Student: How does a binder grip a stretch of beta strands where greasy, polar and charged side chains lie close together? The target is BamE, a bacterial outer membrane protein assembly factor: MRFTTLCLALSAFVLLACGPPSKHDILSKAETITTKSELEAELGSPSERSKLGPIETWTYQAKDGEVTFLITGDVVRLQATD

The starting nanobody is: EVQLLESGGGLVQPGGSLRLSCAASGFTLGFHFLSWVRQAPGKGPEWVSGILELYDDTYYADSVKGRFTISRDNSKNTLYLQMNSLRAEDTAVYYCAKIDARYLNLAHAYRGQGTLVTVSS

Structure prediction before any mutation:
């Protein structure tokens, strides 16, 4: 609050992130990831999950849109942005 | 504009075979999941099989694994479903669908008018 708050909510606890990451940041972090476990470890829980038969998607919110990963079994197959 | 036209349905005895075709147009290579979806009378839609357009990877619902085969002919922009060892529970209207993989929601899929498959002795 008072201390500046420009990132007002800059509680020290989250000083590294003055807002959600960009799509580019998310895709860069995911560049070498091939498994669902790695994806969750690197990016955390997705904001939305969908499933259709053996296919699953994990959607992450970014400051400039969304990044969606398509997953089959434990394997990350592709990523897309809006 | 996406257009999907299914054909090949009909009446067949249990244990028989049918091959469904779907003529597709109006979309570019991308993040699409081309699928067959079926809907039995009075039931909700059920996803049957799909192919990831970019990788040509194929996927099947457990209920049809080993009996149905999805394929695609890119030169004809046509999706196929070969259905073998048909059972009465396979009776449904079969739809070819373009599903946006980001949402995986059958309610948001682009689909044709469907082709009826009836498996009956």
């Amino acid at each position: 609050m008072r201390f500046t708050t420009l990132c007002l909510a800059l509680s020290a606890f989250v000083l590294l992130a003055c807002g959600p990451p960009s799509k580019h940041d998310i895709l860069s972090k995911a560049e070498t990831i091939t498994t669902k476990s790695e994806l969750e470890a690197e990016l955390g829980s997705p904001s939305e999950r969908s499933k259709l038969g053996p296919i699953e998607t994990w959607t992450y919110q970014a400051k400039d849109g969304e990044v969606t990963f398509l997953i089959t079994g434990d394997v990350v197959r592709l990523q897309a942005t809006d | 504009e996406v257009q999907l036209l299914e054909s090949g349905g009909g009446l067949v005895q249990p244990g028989g075979s049918l091959r469904l075709s779907c003529a597709a147009s109006g979309f570019t290579l991308g993040f699409h999941f081309l699928s067959w979806v079926r809907q039995a009378p009075g039931k909700g839609p059920e996803w049957v099989s799909g192919i990831l357009e970019l990788y040509d990877d194929t996927y099947y619902a457990d209920s049809v694994k080993g009996r149905f085969t999805i394929s695609r002919d890119n030169s004809k922009n046509t999706l196929y479903l070969q259905m073998n060892s048909l059972r009465a529970e396979d009776t449904a209207v079969y739809y070819c669908a373009k599903i946006d993989a980001r949402y995986l929601n059958l309610a948001h899929a682009y689909r044709g008018q469907g082709t009826l498959v009836t498996v009956s002795s």

Tutor: It has to displace water and offer compatible surfaces in return. Every structure and binding effect here is a computed estimate that only experiments could confirm. Numbering runs sequentially along each chain, with no antibody scheme. Mutations always belong to the binder, whose recognition loops are CDR1, CDR2 and CDR3.

Student: What does Leu52Ile do in CDR2?

Tutor: The starting design has no reliably modelled position on BamE, so the leucine's partners are unknown. Predicted affinity is about the same. The mutant cannot be placed reliably either, and the start remains the current lead.

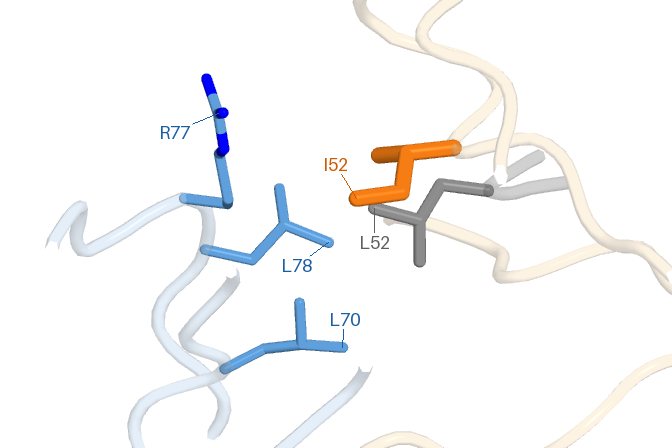
Leu52Ile near target Leu70, Arg77 and Leu78, with the old side chain gray, the new one orange and target residues blue. In every panel, a dashed line is a polar contact in that particular model; the description keeps to bonds found in a majority of the models.

Student: And Tyr55Ile, in the same loop, where the tyrosine's partners are equally uncertain?

Tutor: Predicted affinity rises, and this becomes the current lead. The binder now has a credible placement, with its Ile55 against target Leu78. A compact hydrocarbon probably fits beside that leucine better than a bulky phenol.

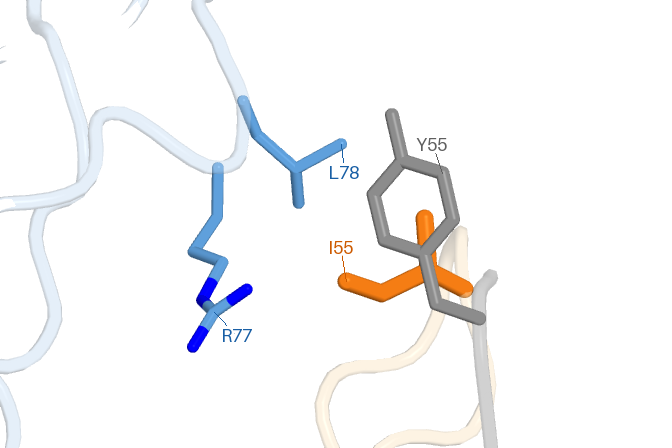
Tyr55Ile beside target Arg77 and Leu78.

Student: With that isoleucine resting on target Leu78, what about Ile55Leu?

Tutor: The prediction is level, so isoleucine stays. Leucine touches target Arg77 and Leu78, while binder Phe31 loses target Thr68. Either branching pattern seems acceptable.

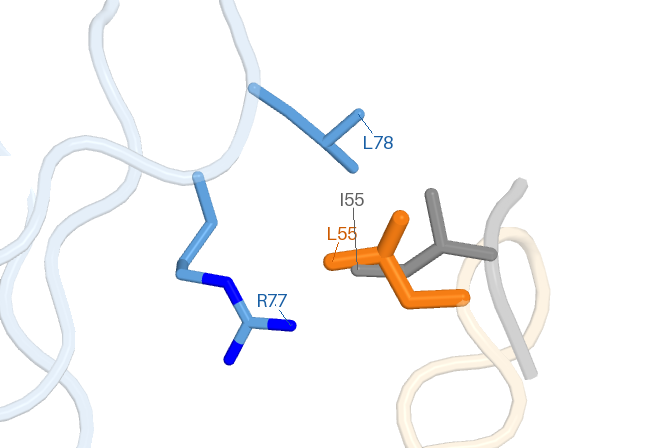
Ile55Leu with target Arg77 and Leu78.

Student: Suppose Ile55Trp replaces that same partner of target Leu78.

Tutor: Predicted affinity falls, although tryptophan reaches target Leu70, Arg77 and Leu78. Binder Phe31 again loses target Thr68, but the leucine mutant tolerates that. Since tyrosine also trails, the likelier explanation is that large rings fit poorly here.

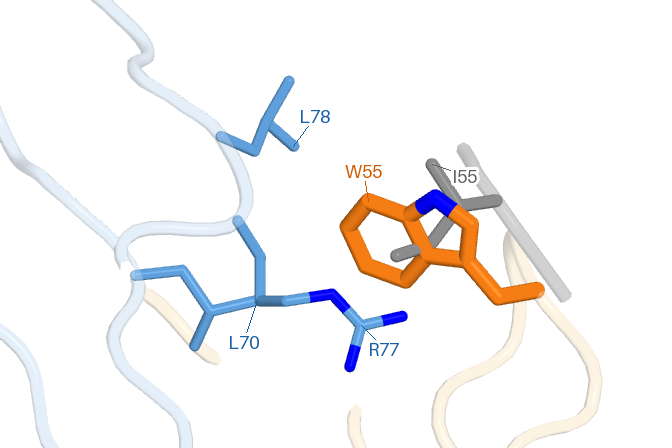
Ile55Trp among target Leu70, Arg77 and Leu78.

Student: Binder Leu52 now lies against target Ile55 and Leu70. How does Leu52Ile fare in this setting?

Tutor: It makes little difference to predicted affinity and is not kept. Isoleucine meets the same residues, and binder Ile55 gains target Arg77 without evident benefit.

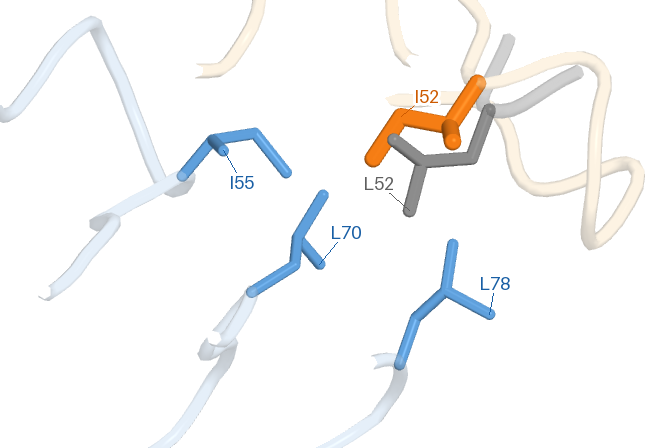
Leu52Ile near target Ile55, Leu70 and Leu78.

Student: Binder Leu54, also in CDR2, only grazes target Leu78. What happens with Leu54Val?

Tutor: Predicted affinity holds steady, and leucine stays. Valine grazes the same residue, so trimming a carbon from so light a contact presumably costs little.

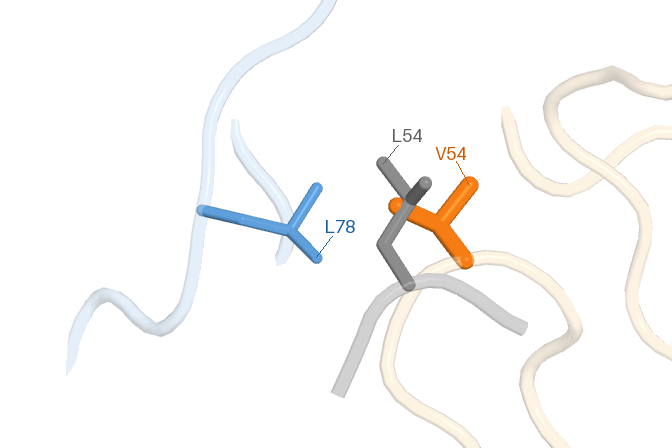
Leu54Val beside target Leu78.

Student: In CDR3, Tyr103 makes a backbone hydrogen bond to target Ser50 and also hydrogen-bonds to target Glu66. What about Tyr103Lys?

Tutor: It roughly ties in the prediction, leaving the current lead in place. Lysine exchanges those bonds for a salt bridge with target Glu48. One polar arrangement may simply compensate for the other, since both compete with water.

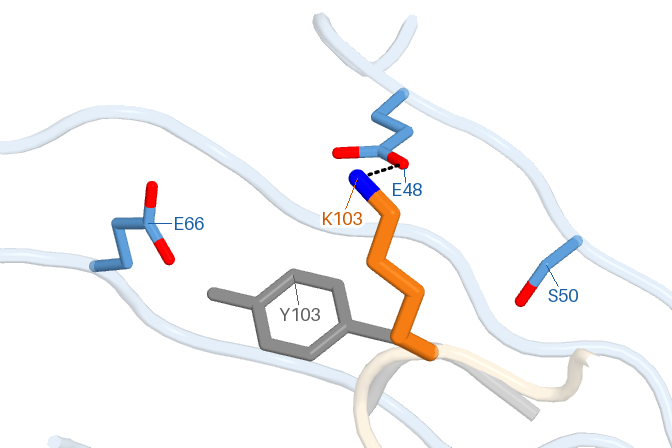
Tyr103Lys with target Glu48, Ser50 and Glu66.

Student: The binder's neighbouring Leu104 lies across target Ser50, Lys51, Leu52, Ile55, Glu56 and Thr57. What does Leu104His do?

Tutor: That mutant comes out behind in the prediction and can no longer be placed with confidence. Leucine probably acts as a hydrophobic anchor across these strands, a role that suits a flat, polar imidazole poorly.

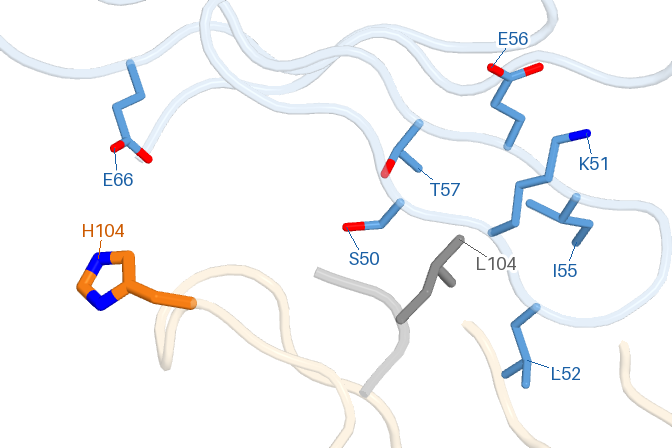
Leu104His laid onto the earlier design's pose, with target Ser50, Lys51, Leu52, Ile55, Glu56, Thr57 and Glu66.

Student: In CDR1, Phe31 covers target Thr68, Leu70, Leu78 and Ala80. How does Phe31Trp compare?

Tutor: Predicted affinity is similar, and phenylalanine stays. Tryptophan trades target Thr68 for Gln79 and keeps the rest. Either ring seems able to cover this largely nonpolar patch.

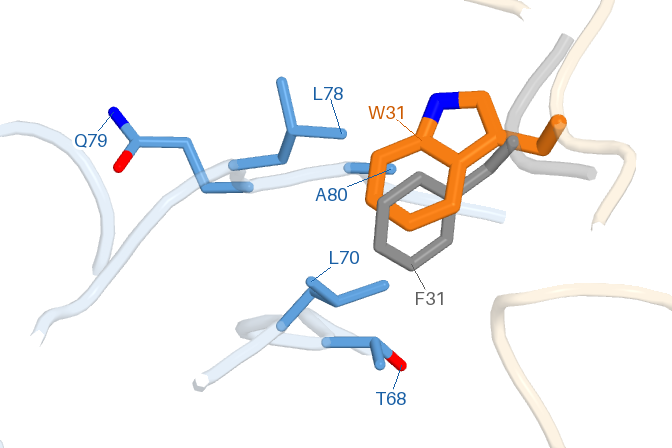
Phe31Trp over target Thr68, Leu70, Leu78, Gln79 and Ala80.

Student: What about Tyr59Ile in CDR2, where tyrosine touches target Pro54, Ile55 and Thr72?

Tutor: There is no clear change in predicted affinity, so tyrosine is retained. Isoleucine keeps those partners, suggesting that the packing needs no ring. The binder's framework Trp47 gains target Ile55 and loses target Gly53, while binder Phe33 loses target Leu52.

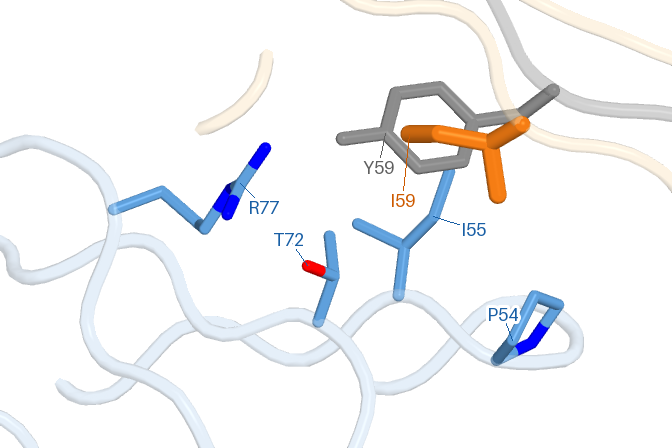
Tyr59Ile with target Pro54, Ile55, Thr72 and Arg77.

Student: Back at binder Leu52, against target Ile55 and Leu70, what does Leu52Tyr give?

Tutor: Lower predicted affinity. Tyrosine keeps both partners, but binder Phe31 loses target Thr68 and Leu70. The added bulk may crowd that phenylalanine off part of its patch.

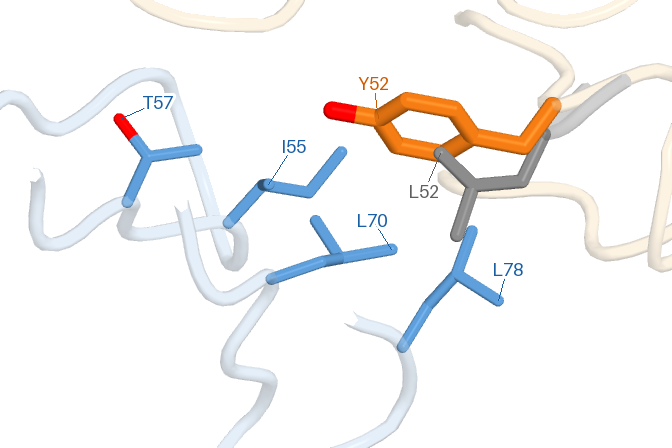
Leu52Tyr near target Ile55, Thr57, Leu70 and Leu78.

Student: And Phe31Val, replacing the ring over target Thr68, Leu70, Leu78 and Ala80?

Tutor: Predicted affinity falls. Valine makes no lasting contact with BamE, and binder Phe33 loses target Leu52. Although hydrophobic, valine is apparently too short to span the gap that both rings bridge.

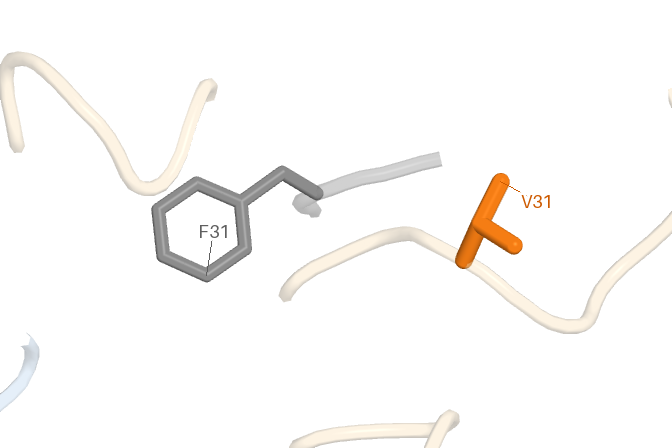
Phe31Val with the old binder laid onto the new pose and no target residue close enough to draw.

Student: Also in CDR1, Phe33 touches target Leu52 and Ile55. What does Phe33Met do?

Tutor: It comes out ahead in the prediction and becomes the current lead. Methionine keeps only target Ile55, and binder Phe31 loses target Thr68, so the contacts do not explain the gain. A flexible chain might fit with less strain.

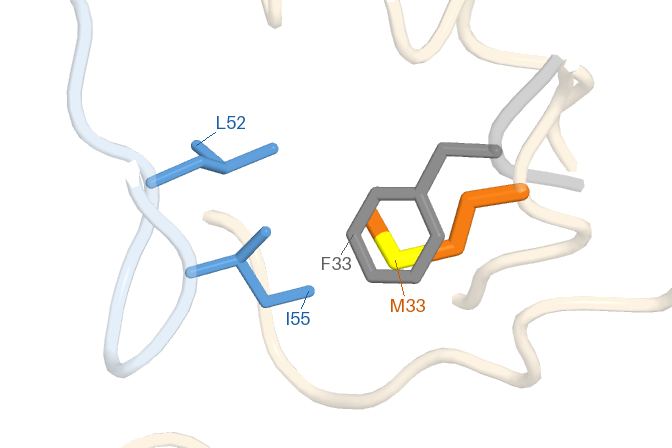
Phe33Met beside target Leu52 and Ile55.

Student: In CDR3, Arg102 makes a backbone hydrogen bond to target Thr57 and leans on target Thr68 and Ala80. What about Arg102Tyr?

Tutor: Predicted affinity hardly moves, and arginine stays. Tyrosine lies against target Thr68, Ala80 and Thr81, bonding to the backbone of target Thr81, while binder Phe31 regains target Thr68. These gains may just offset the lost bond to target Thr57.

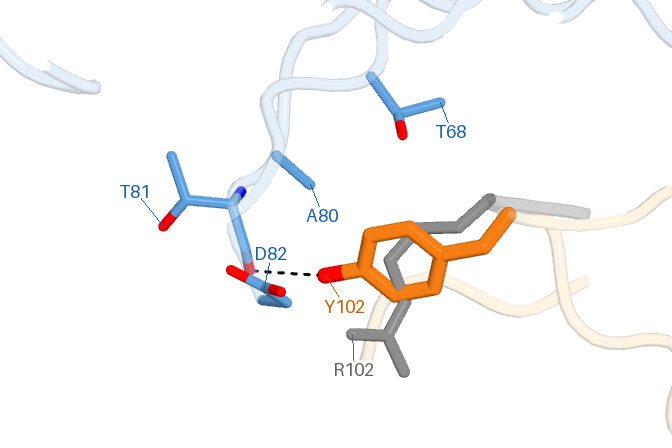
Arg102Tyr with target Thr68, Ala80, Thr81 and Asp82.

Student: In the current lead, binder Phe31 covers target Leu70, Leu78 and Ala80. How does Phe31Asn fare?

Tutor: Its predicted affinity is lower. Asparagine merely brushes target Ala80, and binder Ile55 loses target Leu78. Together with valine and tryptophan, this suggests that the position needs a broad nonpolar surface.

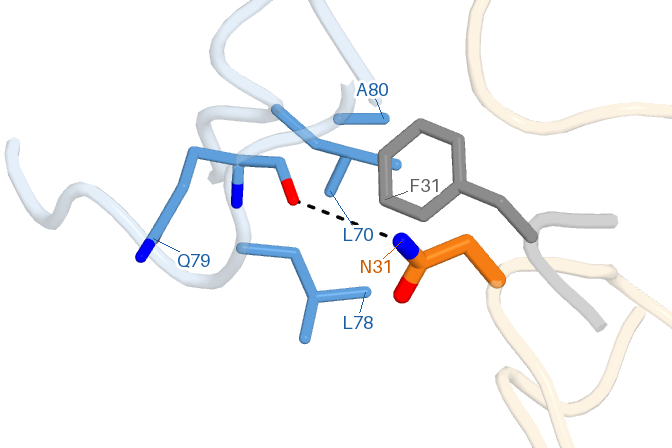
Phe31Asn near target Leu70, Leu78, Gln79 and Ala80.

Student: Binder Tyr103 now has just its backbone hydrogen bond to target Ser50. What does Tyr103Asp change?

Tutor: Very little in predicted affinity, so it is not carried forward. Aspartate finds no stable partner, while binder Arg102 gains a hydrogen bond to the backbone of target Thr81. With either charge tolerated, the side chain at binder position 103 probably contributes little.

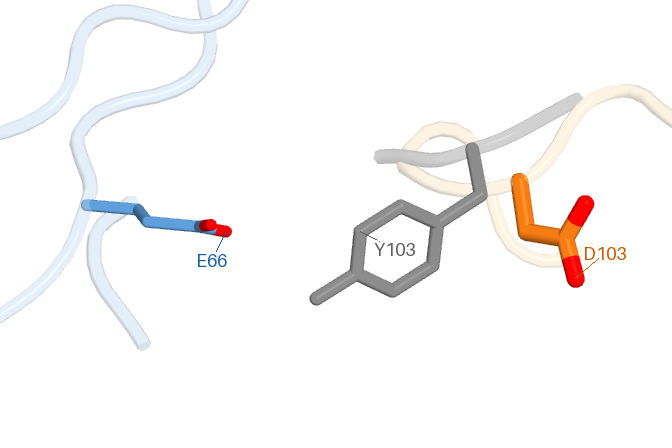
Tyr103Asp with target Glu66.

Student: Ala101, in the same binder loop, scarcely reaches target Thr57 and Leu70. What about Ala101Leu?

Tutor: Predicted affinity is higher, making this the current lead. Leucine settles against target Leu70, and binder Phe31 recovers target Thr68. The longer chain plausibly fills space that alanine leaves open, shielding more hydrocarbon from water.

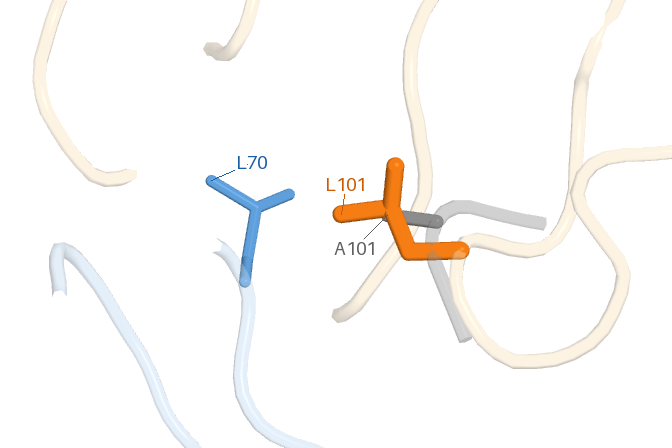
Ala101Leu beside target Leu70.

Student: Binder Leu52 now touches only target Leu70. What does Leu52Ile do alongside binder Met33 and Leu101?

Tutor: Here predicted affinity rises, and the mutant becomes the current lead. Isoleucine still touches target Leu70, but target Arg77 gains a salt bridge from binder Asp57 and a hydrogen bond from binder Tyr59. Binder Trp47 picks up target Ile55, while binder Ile99 loses target Leu52. Since this mutation is neutral in the earlier settings, its benefit probably depends on the altered surroundings.

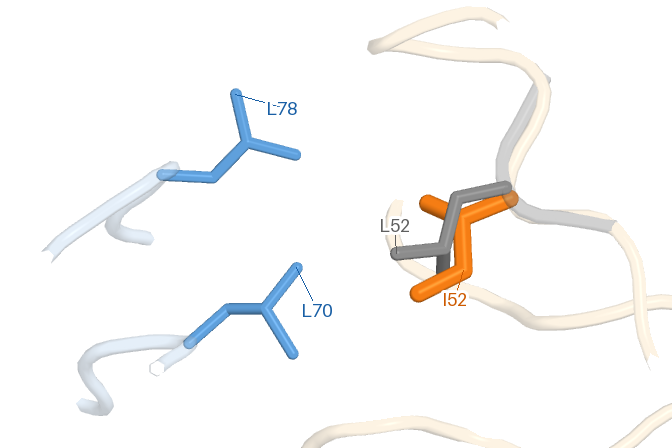
Leu52Ile with target Leu70 and Leu78.

Student: Binder Leu54 now sits against target Leu78. How does Leu54Phe compare?

Tutor: It comes out behind in the prediction, so leucine stays. Phenylalanine touches the same residue, and the contacts offer no explanation. Given the earlier tolerance of valine, the ring may be too bulky.

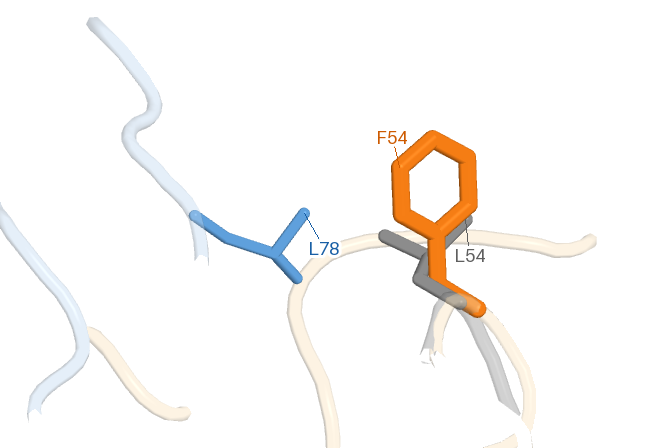
Leu54Phe beside target Leu78.

Student: Which design ranks highest overall?

Tutor: The one combining Tyr55Ile, Phe33Met, Ala101Leu and Leu52Ile. Its predicted affinity is far higher than the start's, and its interface is modelled with confidence. Its sequence is: EVQLLESGGGLVQPGGSLRLSCAASGFTLGFHMLSWVRQAPGKGPEWVSGIIELIDDTYYADSVKGRFTISRDNSKNTLYLQMNSLRAEDTAVYYCAKIDLRYLNLAHAYRGQGTLVTVSS

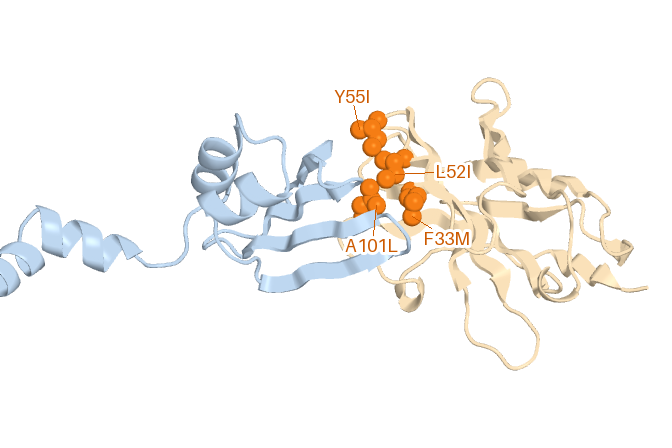
The whole final complex, with BamE pale blue, the binder pale orange and side chains that differ from the start as orange spheres.

Student: So what does this target want from a binder?

Tutor: The predictions favor nonpolar cover over two neighbouring patches. Around target Leu70 and Leu78, they prefer a large aromatic at binder position 31, accompanied by the binder's aliphatic Ile52, Leu54, Ile55 and Leu101. Around target Leu52 and Ile55, they favor binder Leu104 as the apparent anchor and a flexible Met33, with binder Trp47, Tyr59 and Leu106 completing the surface.

The best design also pairs binder Asp57 and Tyr59 with target Arg77, although no mutant isolates the value of those bonds. Binder positions 102 and 103 tolerate the changes tried.

The predictions argue against small side chains at binder position 31, histidine at 104, and aromatic rings at 52, 54 or 55. Fit appears to matter more than the number of neighbours touched, and a neutral mutation can be worth revisiting once its surroundings change.